A binder for this site on the predicted NifX-family Fe-Mo cluster-binding protein from Eubacteriales has to accommodate two kinds of chemistry at once. The surface is largely helical, and its aromatic and aliphatic side chains, which favor burial, lie among charged groups that are costly to take out of water. A series of nanobody variants was ranked against this surface. All structures were computed rather than measured, and each effect on binding was estimated from the modelled interface.

The target sequence was: MANDIYRVAVASSDGIVVNSHFGRAGKFYIYQISEEEELKLIEERKVVPVCEGGNHNDEKLNENLNRLKDCDFILASRIGDGAAFAASKKGIEGFEIPGIIEESILQLLKYIKLKKLFE

The starting nanobody sequence was: EVQLVESGGGLVQAGGSLRLSCAASGFTNSTAIMDWYRQAPGKQRVVVASILFYGITFYSNSVKGRFTISRDNAKNTVYLQMNSLKPEDTAVYYCAAEVINREEFSTETYWGQGTQVTVSS

Predicted structure:
Amino acid sequence: MANDIYRVAVASSDGIVVNSHFGRAGKFYIYQISEEEELKLIEERKVVPVCEGGNHNDEKLNENLNRLKDCDFILASRIGDGAAFAASKKGIEGFEIPGIIEESILQLLKYIKLKKLFE
Amino acid sequence: EVQLVESGGGLVQAGGSLRLSCAASGFTNSTAIMDWYRQAPGKQRVVVASILFYGITFYSNSVKGRFTISRDNAKNTVYLQMNSLKPEDTAVYYCAAEVINREEFSTETYWGQGTQVTVSS
């Protein structure tokens, strides 16, 4: 039986809530999660923000996504359509699920299970 | 105690519409994952729509574009708007709530009693 384990990059300023816009985030909390609903914080990963006030650079976006290439998912309070699309081309699915990190991750896990049910 | 009460089922002609309601008590549905399932005669119960935290929605391919899940937090109620109904949509429809237990990092699922939808050709 395959062990379904995922890595999730969480845009957060405090490590407690999903409160950061993907493009303005200066750090991500990297979690390992499982379909058995196990959660482990792996690291805090610093990045250079992609956007300042709506201005962004496609090269910087690509660099930040490359720094997250080990992750299956991104959780943020906001993620722009262009950034979400660019992430998806690298196999990273982005979600806007603000709130307490553990609760947002449980929401993500339900999405994962529902998606697999229909495959 | 958690309770879910579905309503709005009935008999409708193909091409018609129905709106199902699920009134929730014993928790705040804005903090739960809310689902609609259906069980056709002789078939297993399957999910047709879900509304996740912060408005993320999911639809099975068989209902996508025809059904819309929504919630009204003030009434603690979840809806399923069913349009362009087909005889294949005939089933008992169940509301389900997946209530988050943060202390155990888990969810618990609660079910309503179901409401019958029958679509005649």

Residues were numbered sequentially along each chain, without an antibody numbering scheme. In the starting model, the binder's CDR2 lay against target I97, P98 and the helix from Q107 to F118, while CDR3 met target E103, L106, K110 and their neighbors. Every change was made in the binder and compared with the parent sequence, meaning the best design up to that point.

The first trial combined F53S with T107R and was computed to be unfavorable. Binder F53 had rested against target Q107 and formed a backbone hydrogen bond with it, whereas binder T107, in CDR3, only grazed target E37. The variant could not be placed reliably. Loss of the aromatic ring was a plausible cause, but neither change was isolated.

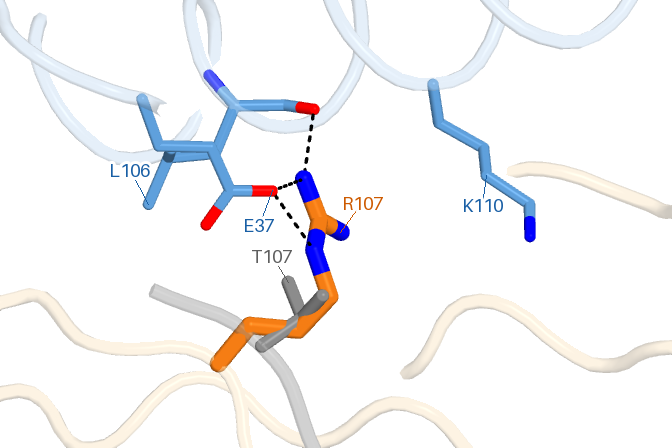
Binder change T107R, with the old side chain in gray, the new one in orange and target E37, L106 and K110 in blue. Throughout, dashed lines are the polar contacts of just the one model drawn; some don't hold up in repeat predictions, and the text doesn't count them.

I33P, in CDR1, was computed to be favorable and entered the parent sequence. Isoleucine had touched target Q107 and K110, of which proline kept only K110. Nearby, binder F53 lost its backbone hydrogen bond but gained target F95 and Y111, and binder L52 reached target L114. The rigid proline may have let CDR2 settle against these nonpolar residues.

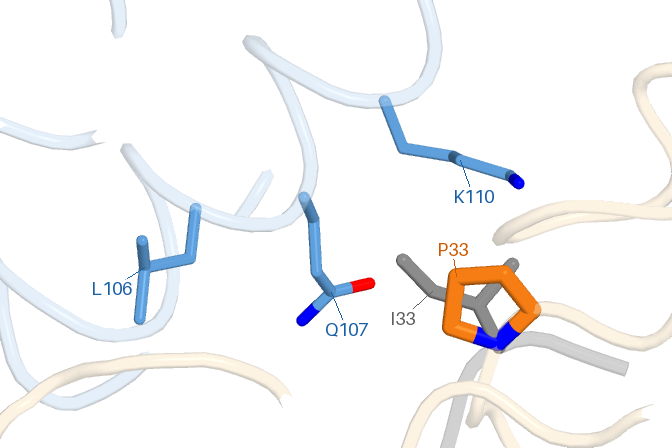
Binder change I33P beside target L106, Q107 and K110.

The computed effect of L52G, in CDR2, was strongly unfavorable. Leucine had lain against target K110, Y111 and L114, and with glycine no dependable complex emerged. Removing the side chain probably left a cavity and loosened the loop.

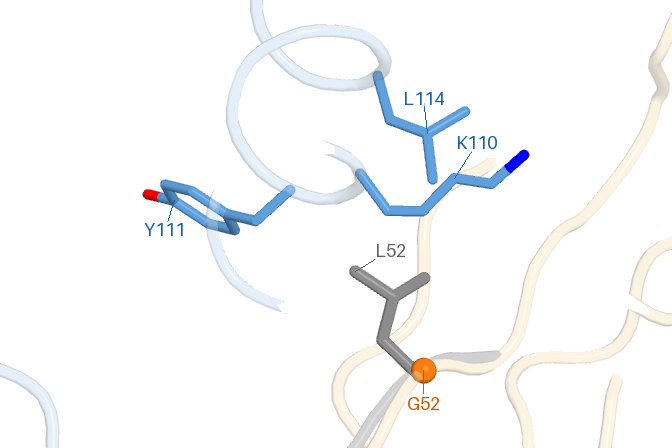
Binder change L52G, laid onto the parent's pose, with target K110, Y111 and L114.

Y59I made little computed difference and was not kept. Either side chain at this CDR2 position merely brushed target F118, which suggested that the ring contributed little to the interface.

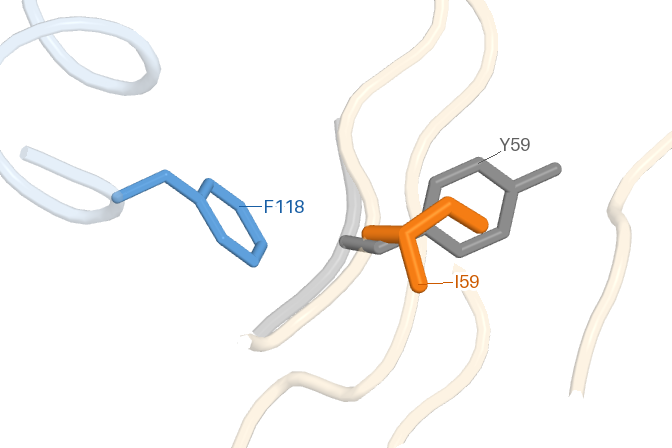
Binder change Y59I near target F118.

L52V was computed to be neutral, so leucine stayed. Valine retained only light contact with target K110, Y111 and L114, while framework V47 of the binder gained target L117. Unlike glycine, a shorter branched side chain apparently filled enough of this space.

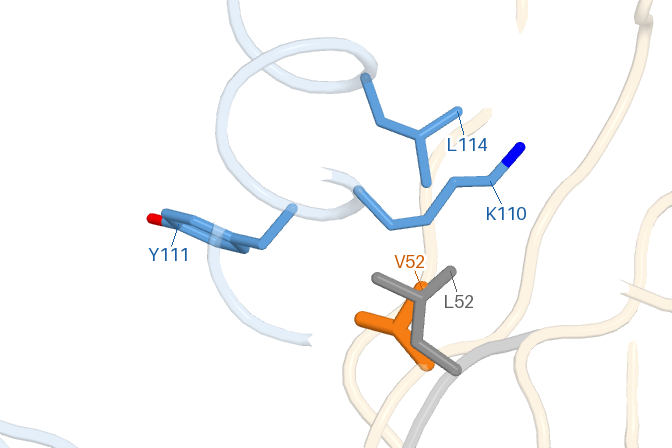
Binder change L52V beside target K110, Y111 and L114.

Together, S50Y and F53Y were computed to be strongly unfavorable. In the parent's CDR2, S50 sat against target L114, and F53 lay among target F95, I97, Q107 and Y111. Both replacements added bulk where the chains already met, but the variant's placement was too uncertain to show which mattered.

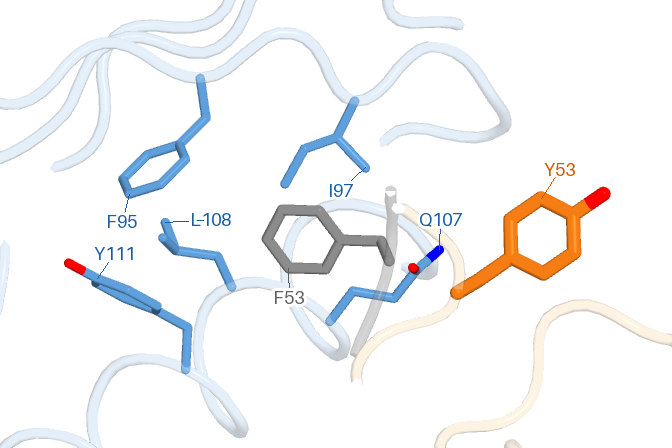
Binder change F53Y, laid onto the parent's pose, with target F95, I97, Q107, L108 and Y111.

S50Y alone had a strongly unfavorable computed effect, again without a reliable binding arrangement. This change was therefore damaging enough by itself, probably because a phenol ring could not fit where serine approached target L114.

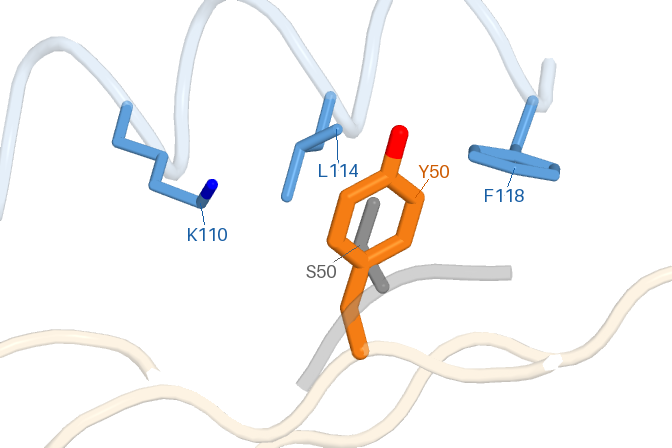
Binder change S50Y with target K110, L114 and F118.

For S50L, the computed outcome was strongly unfavorable, and the model gave no trustworthy position for the binder. Leucine would ordinarily suit a neighbor such as target L114, so the result pointed to size as the constraint at this serine.

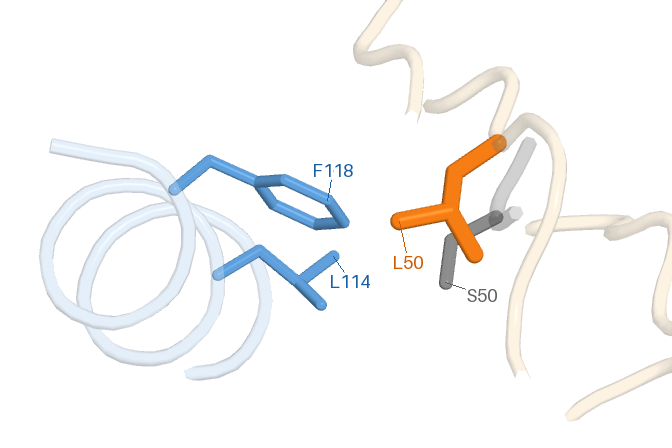
Binder change S50L with target L114 and F118.

F53H was computed to be unfavorable. Histidine kept the contact with target Q107 but lost those that phenylalanine had made with target F95, I97 and Y111. The smaller, more polar ring seemed a poorer match for this hydrophobic cluster, which spanned strand, loop and helix.

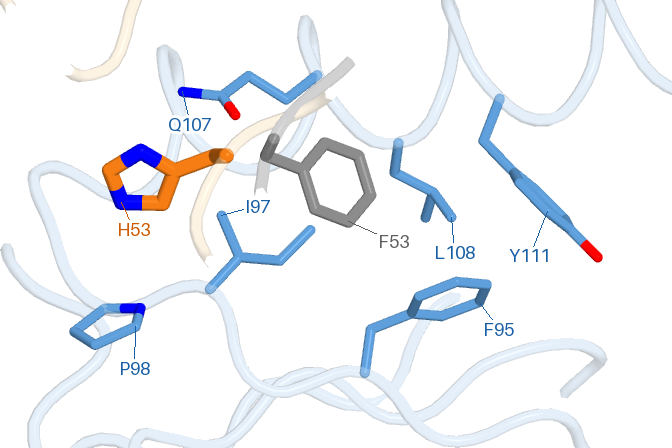
Binder change F53H among target F95, I97, P98, Q107, L108 and Y111.

In the next trial, F58Y in CDR2 was computed to be strongly unfavorable. Phenylalanine had nestled among target Y111, L114, K115 and F118, whereas the tyrosine variant could not be positioned with confidence. Its extra hydroxyl may have lacked either room or a hydrogen-bonding partner.

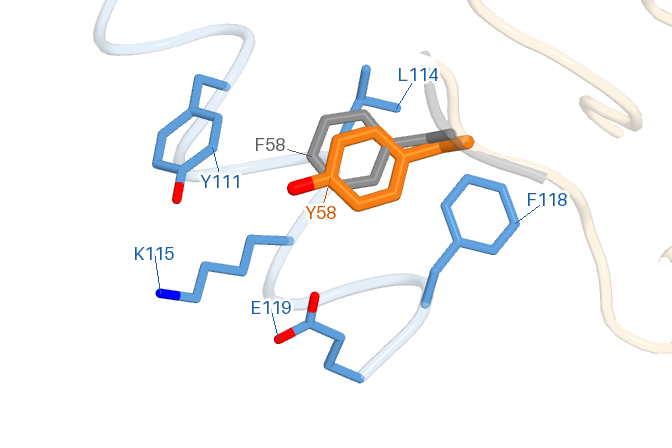
Binder change F58Y among target Y111, L114, K115, F118 and E119.

Pairing F58A with I100K gave a strongly unfavorable computed result and no well-defined complex. Alanine removed the ring that lay among target Y111, L114, K115 and F118, while lysine replaced a CDR3 isoleucine touching target E103 and L106. Either could have cost nonpolar contact, and their effects could not be separated.

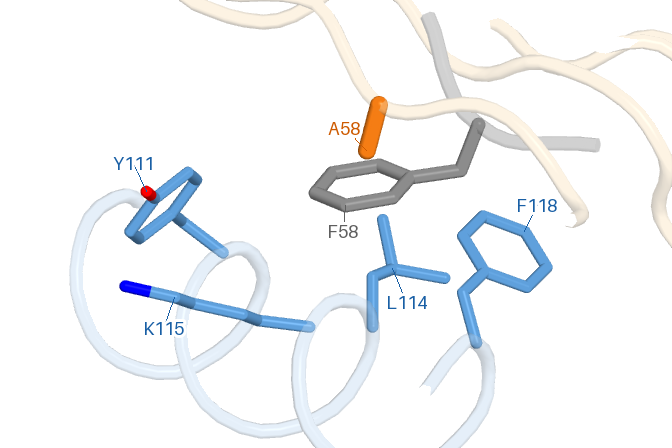
Binder change F58A with target Y111, L114, K115 and F118.

D35Q with F58M was computed to be neutral, and the parent sequence stood. Binder D35, in CDR1, had formed a salt bridge with target K110, whereas glutamine leaned on target L114. Methionine preserved the partners of phenylalanine, suggesting that a flexible nonpolar chain could serve there, although the two changes might have offset each other.

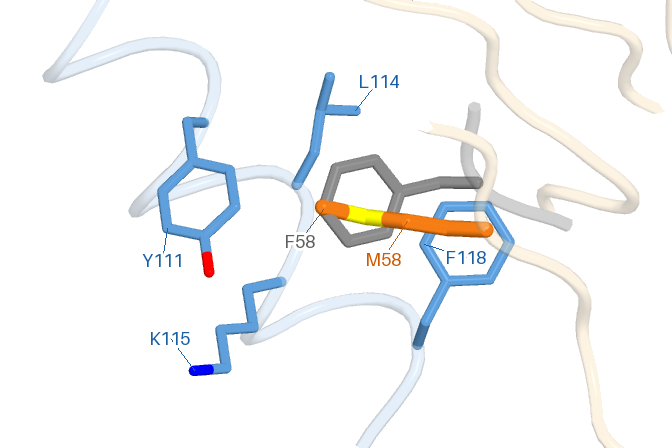
Binder change F58M with target Y111, L114, K115 and F118.

Y54G, in CDR2, was computed to be strongly favorable and was carried forward. Tyrosine had only skimmed target E96, I97 and P98, and glycine made no persistent contact, so the contacts did not explain the gain. Shedding a poorly seated ring or freeing the backbone may have eased the fit of the loop.

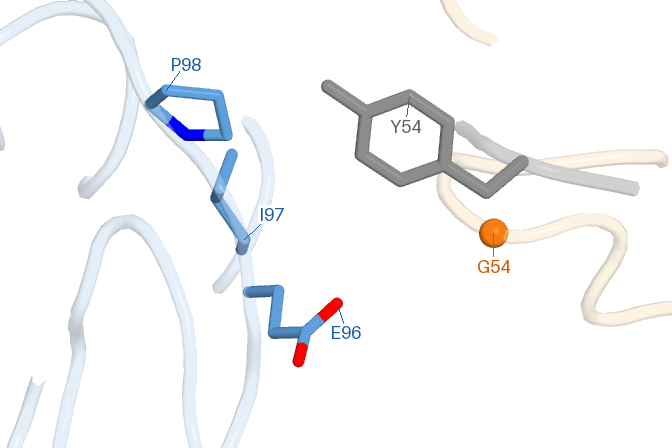
Binder change Y54G near target E96, I97 and P98.

I100V left the computed outcome essentially unchanged and was not adopted. Valine met target E103 and L106 just as isoleucine had, so the extra carbon appeared dispensable.

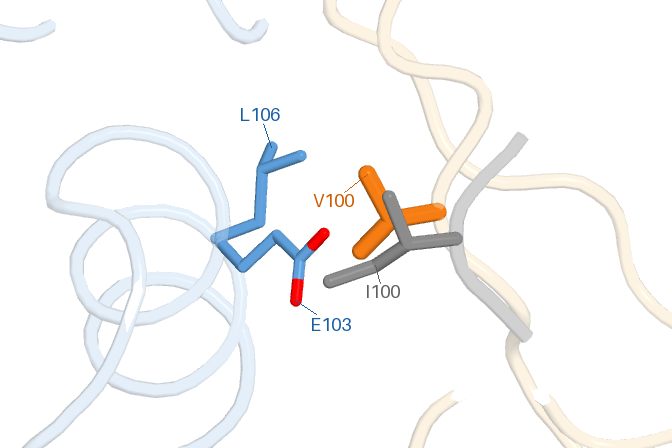
Binder change I100V beside target E103 and L106.

Y59L was computed to be neutral and was set aside. Like tyrosine and isoleucine before it, leucine scarcely reached target F118, consistent with a position at the margin of the interface.

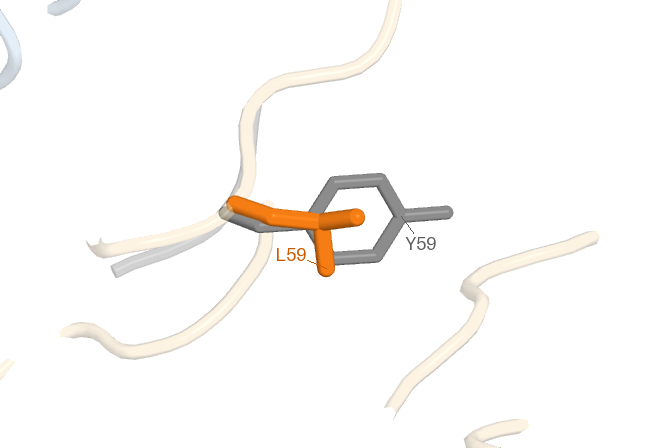
Binder change Y59L, with no target residue close enough to be drawn.

The combination of L52I and G54N was computed to be favorable, and both joined the parent sequence. Isoleucine kept target Y111 but gave up leucine's close contacts with target K110 and L114. Asparagine formed a hydrogen bond to the backbone of target E96, where glycine had offered none. That bond may have helped, but neither change was tested alone.

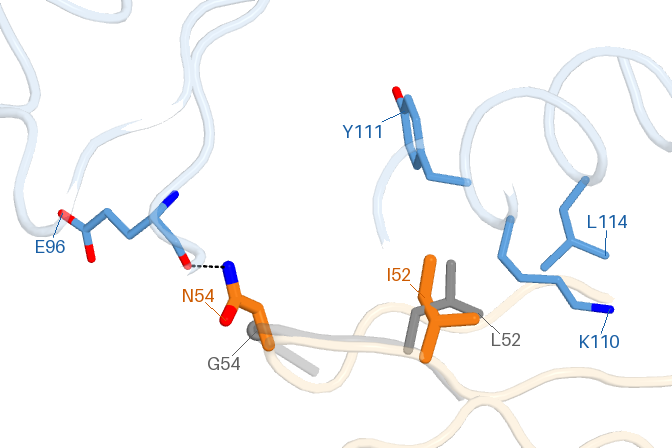
Binder changes L52I and G54N with target E96, K110, Y111 and L114.

When F53Y accompanied F58M, the computed effect was unfavorable. Tyrosine retained target F95, I97 and Q107 but lost Y111, and binder I56 parted from target F95. Methionine again kept the contacts of binder F58. This pattern made the tyrosine the likelier cause without establishing it.

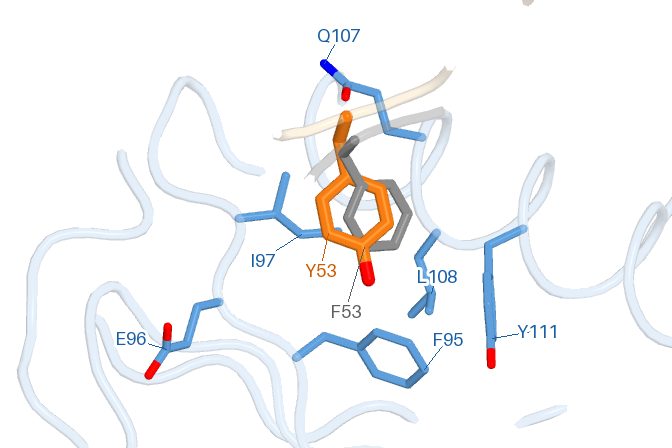
Binder change F53Y among target F95, E96, I97, Q107, L108 and Y111.

S50L, repeated on the updated parent sequence, was computed to be strongly unfavorable. Leucine reached target F118 as well as serine's partner L114, but binder F58 lost target L114, and target K110 lost both its contact with binder P33 and its salt bridge with binder D35. The larger side chain appeared to wedge the surrounding interface apart.

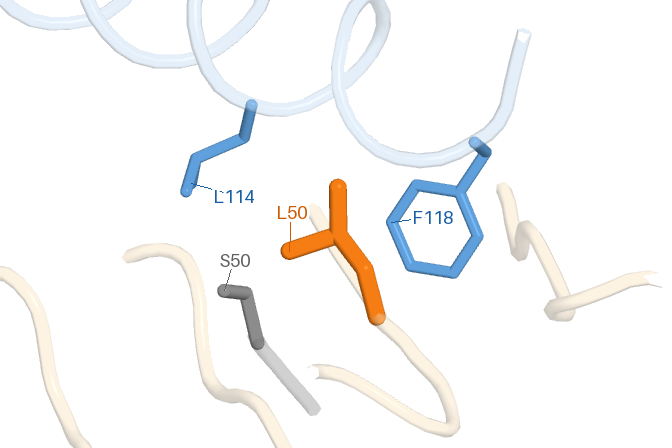
Binder change S50L beside target L114 and F118.

T31S, in CDR1, had no appreciable computed effect and was not retained. Threonine and serine both made only glancing contact with target Q107, so the methyl group seemed to matter little.

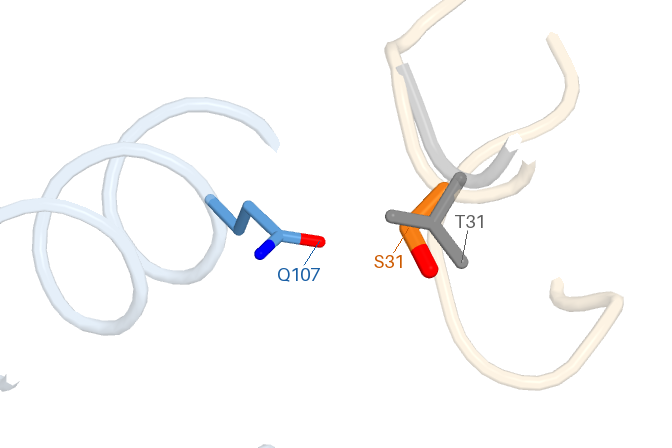
Binder change T31S near target Q107.

The best design overall carried I33P, L52I and Y54N, the last by way of glycine. It was computed to be far more favorable than the start, and its interface was predicted with confidence.

Its sequence was: EVQLVESGGGLVQAGGSLRLSCAASGFTNSTAPMDWYRQAPGKQRVVVASIIFNGITFYSNSVKGRFTISRDNAKNTVYLQMNSLKPEDTAVYYCAAEVINREEFSTETYWGQGTQVTVSS

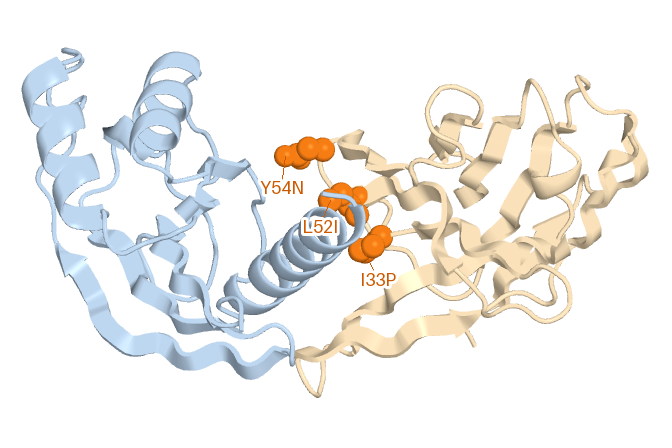
The whole final complex, with the target in pale blue, the binder in pale orange and the side chains that differ from the start as orange spheres.

For this target, the predictions favored a hydrophobic center supplied by CDR2. Phenylalanine suited binder position 53, against target F95, I97, Q107 and Y111, and binder position 58, against target Y111, L114, K115 and F118, where methionine was a possible substitute. The binder also fared best with a small serine at 50, a branched aliphatic residue at 52, proline at 33, and glycine or, alongside I52, asparagine at 54. Around this center in the best model, binder D35 and E98 formed salt bridges with target K110, binder R102 paired with target E103, and binder I100 covered target E103 and L106, as valine also could. Binder positions 31 and 59 tolerated the replacements tried. The predictions weighed against bulk at binder position 50, glycine at 52, tyrosine at 54, and more polar rings in place of the phenylalanines at 53 and 58.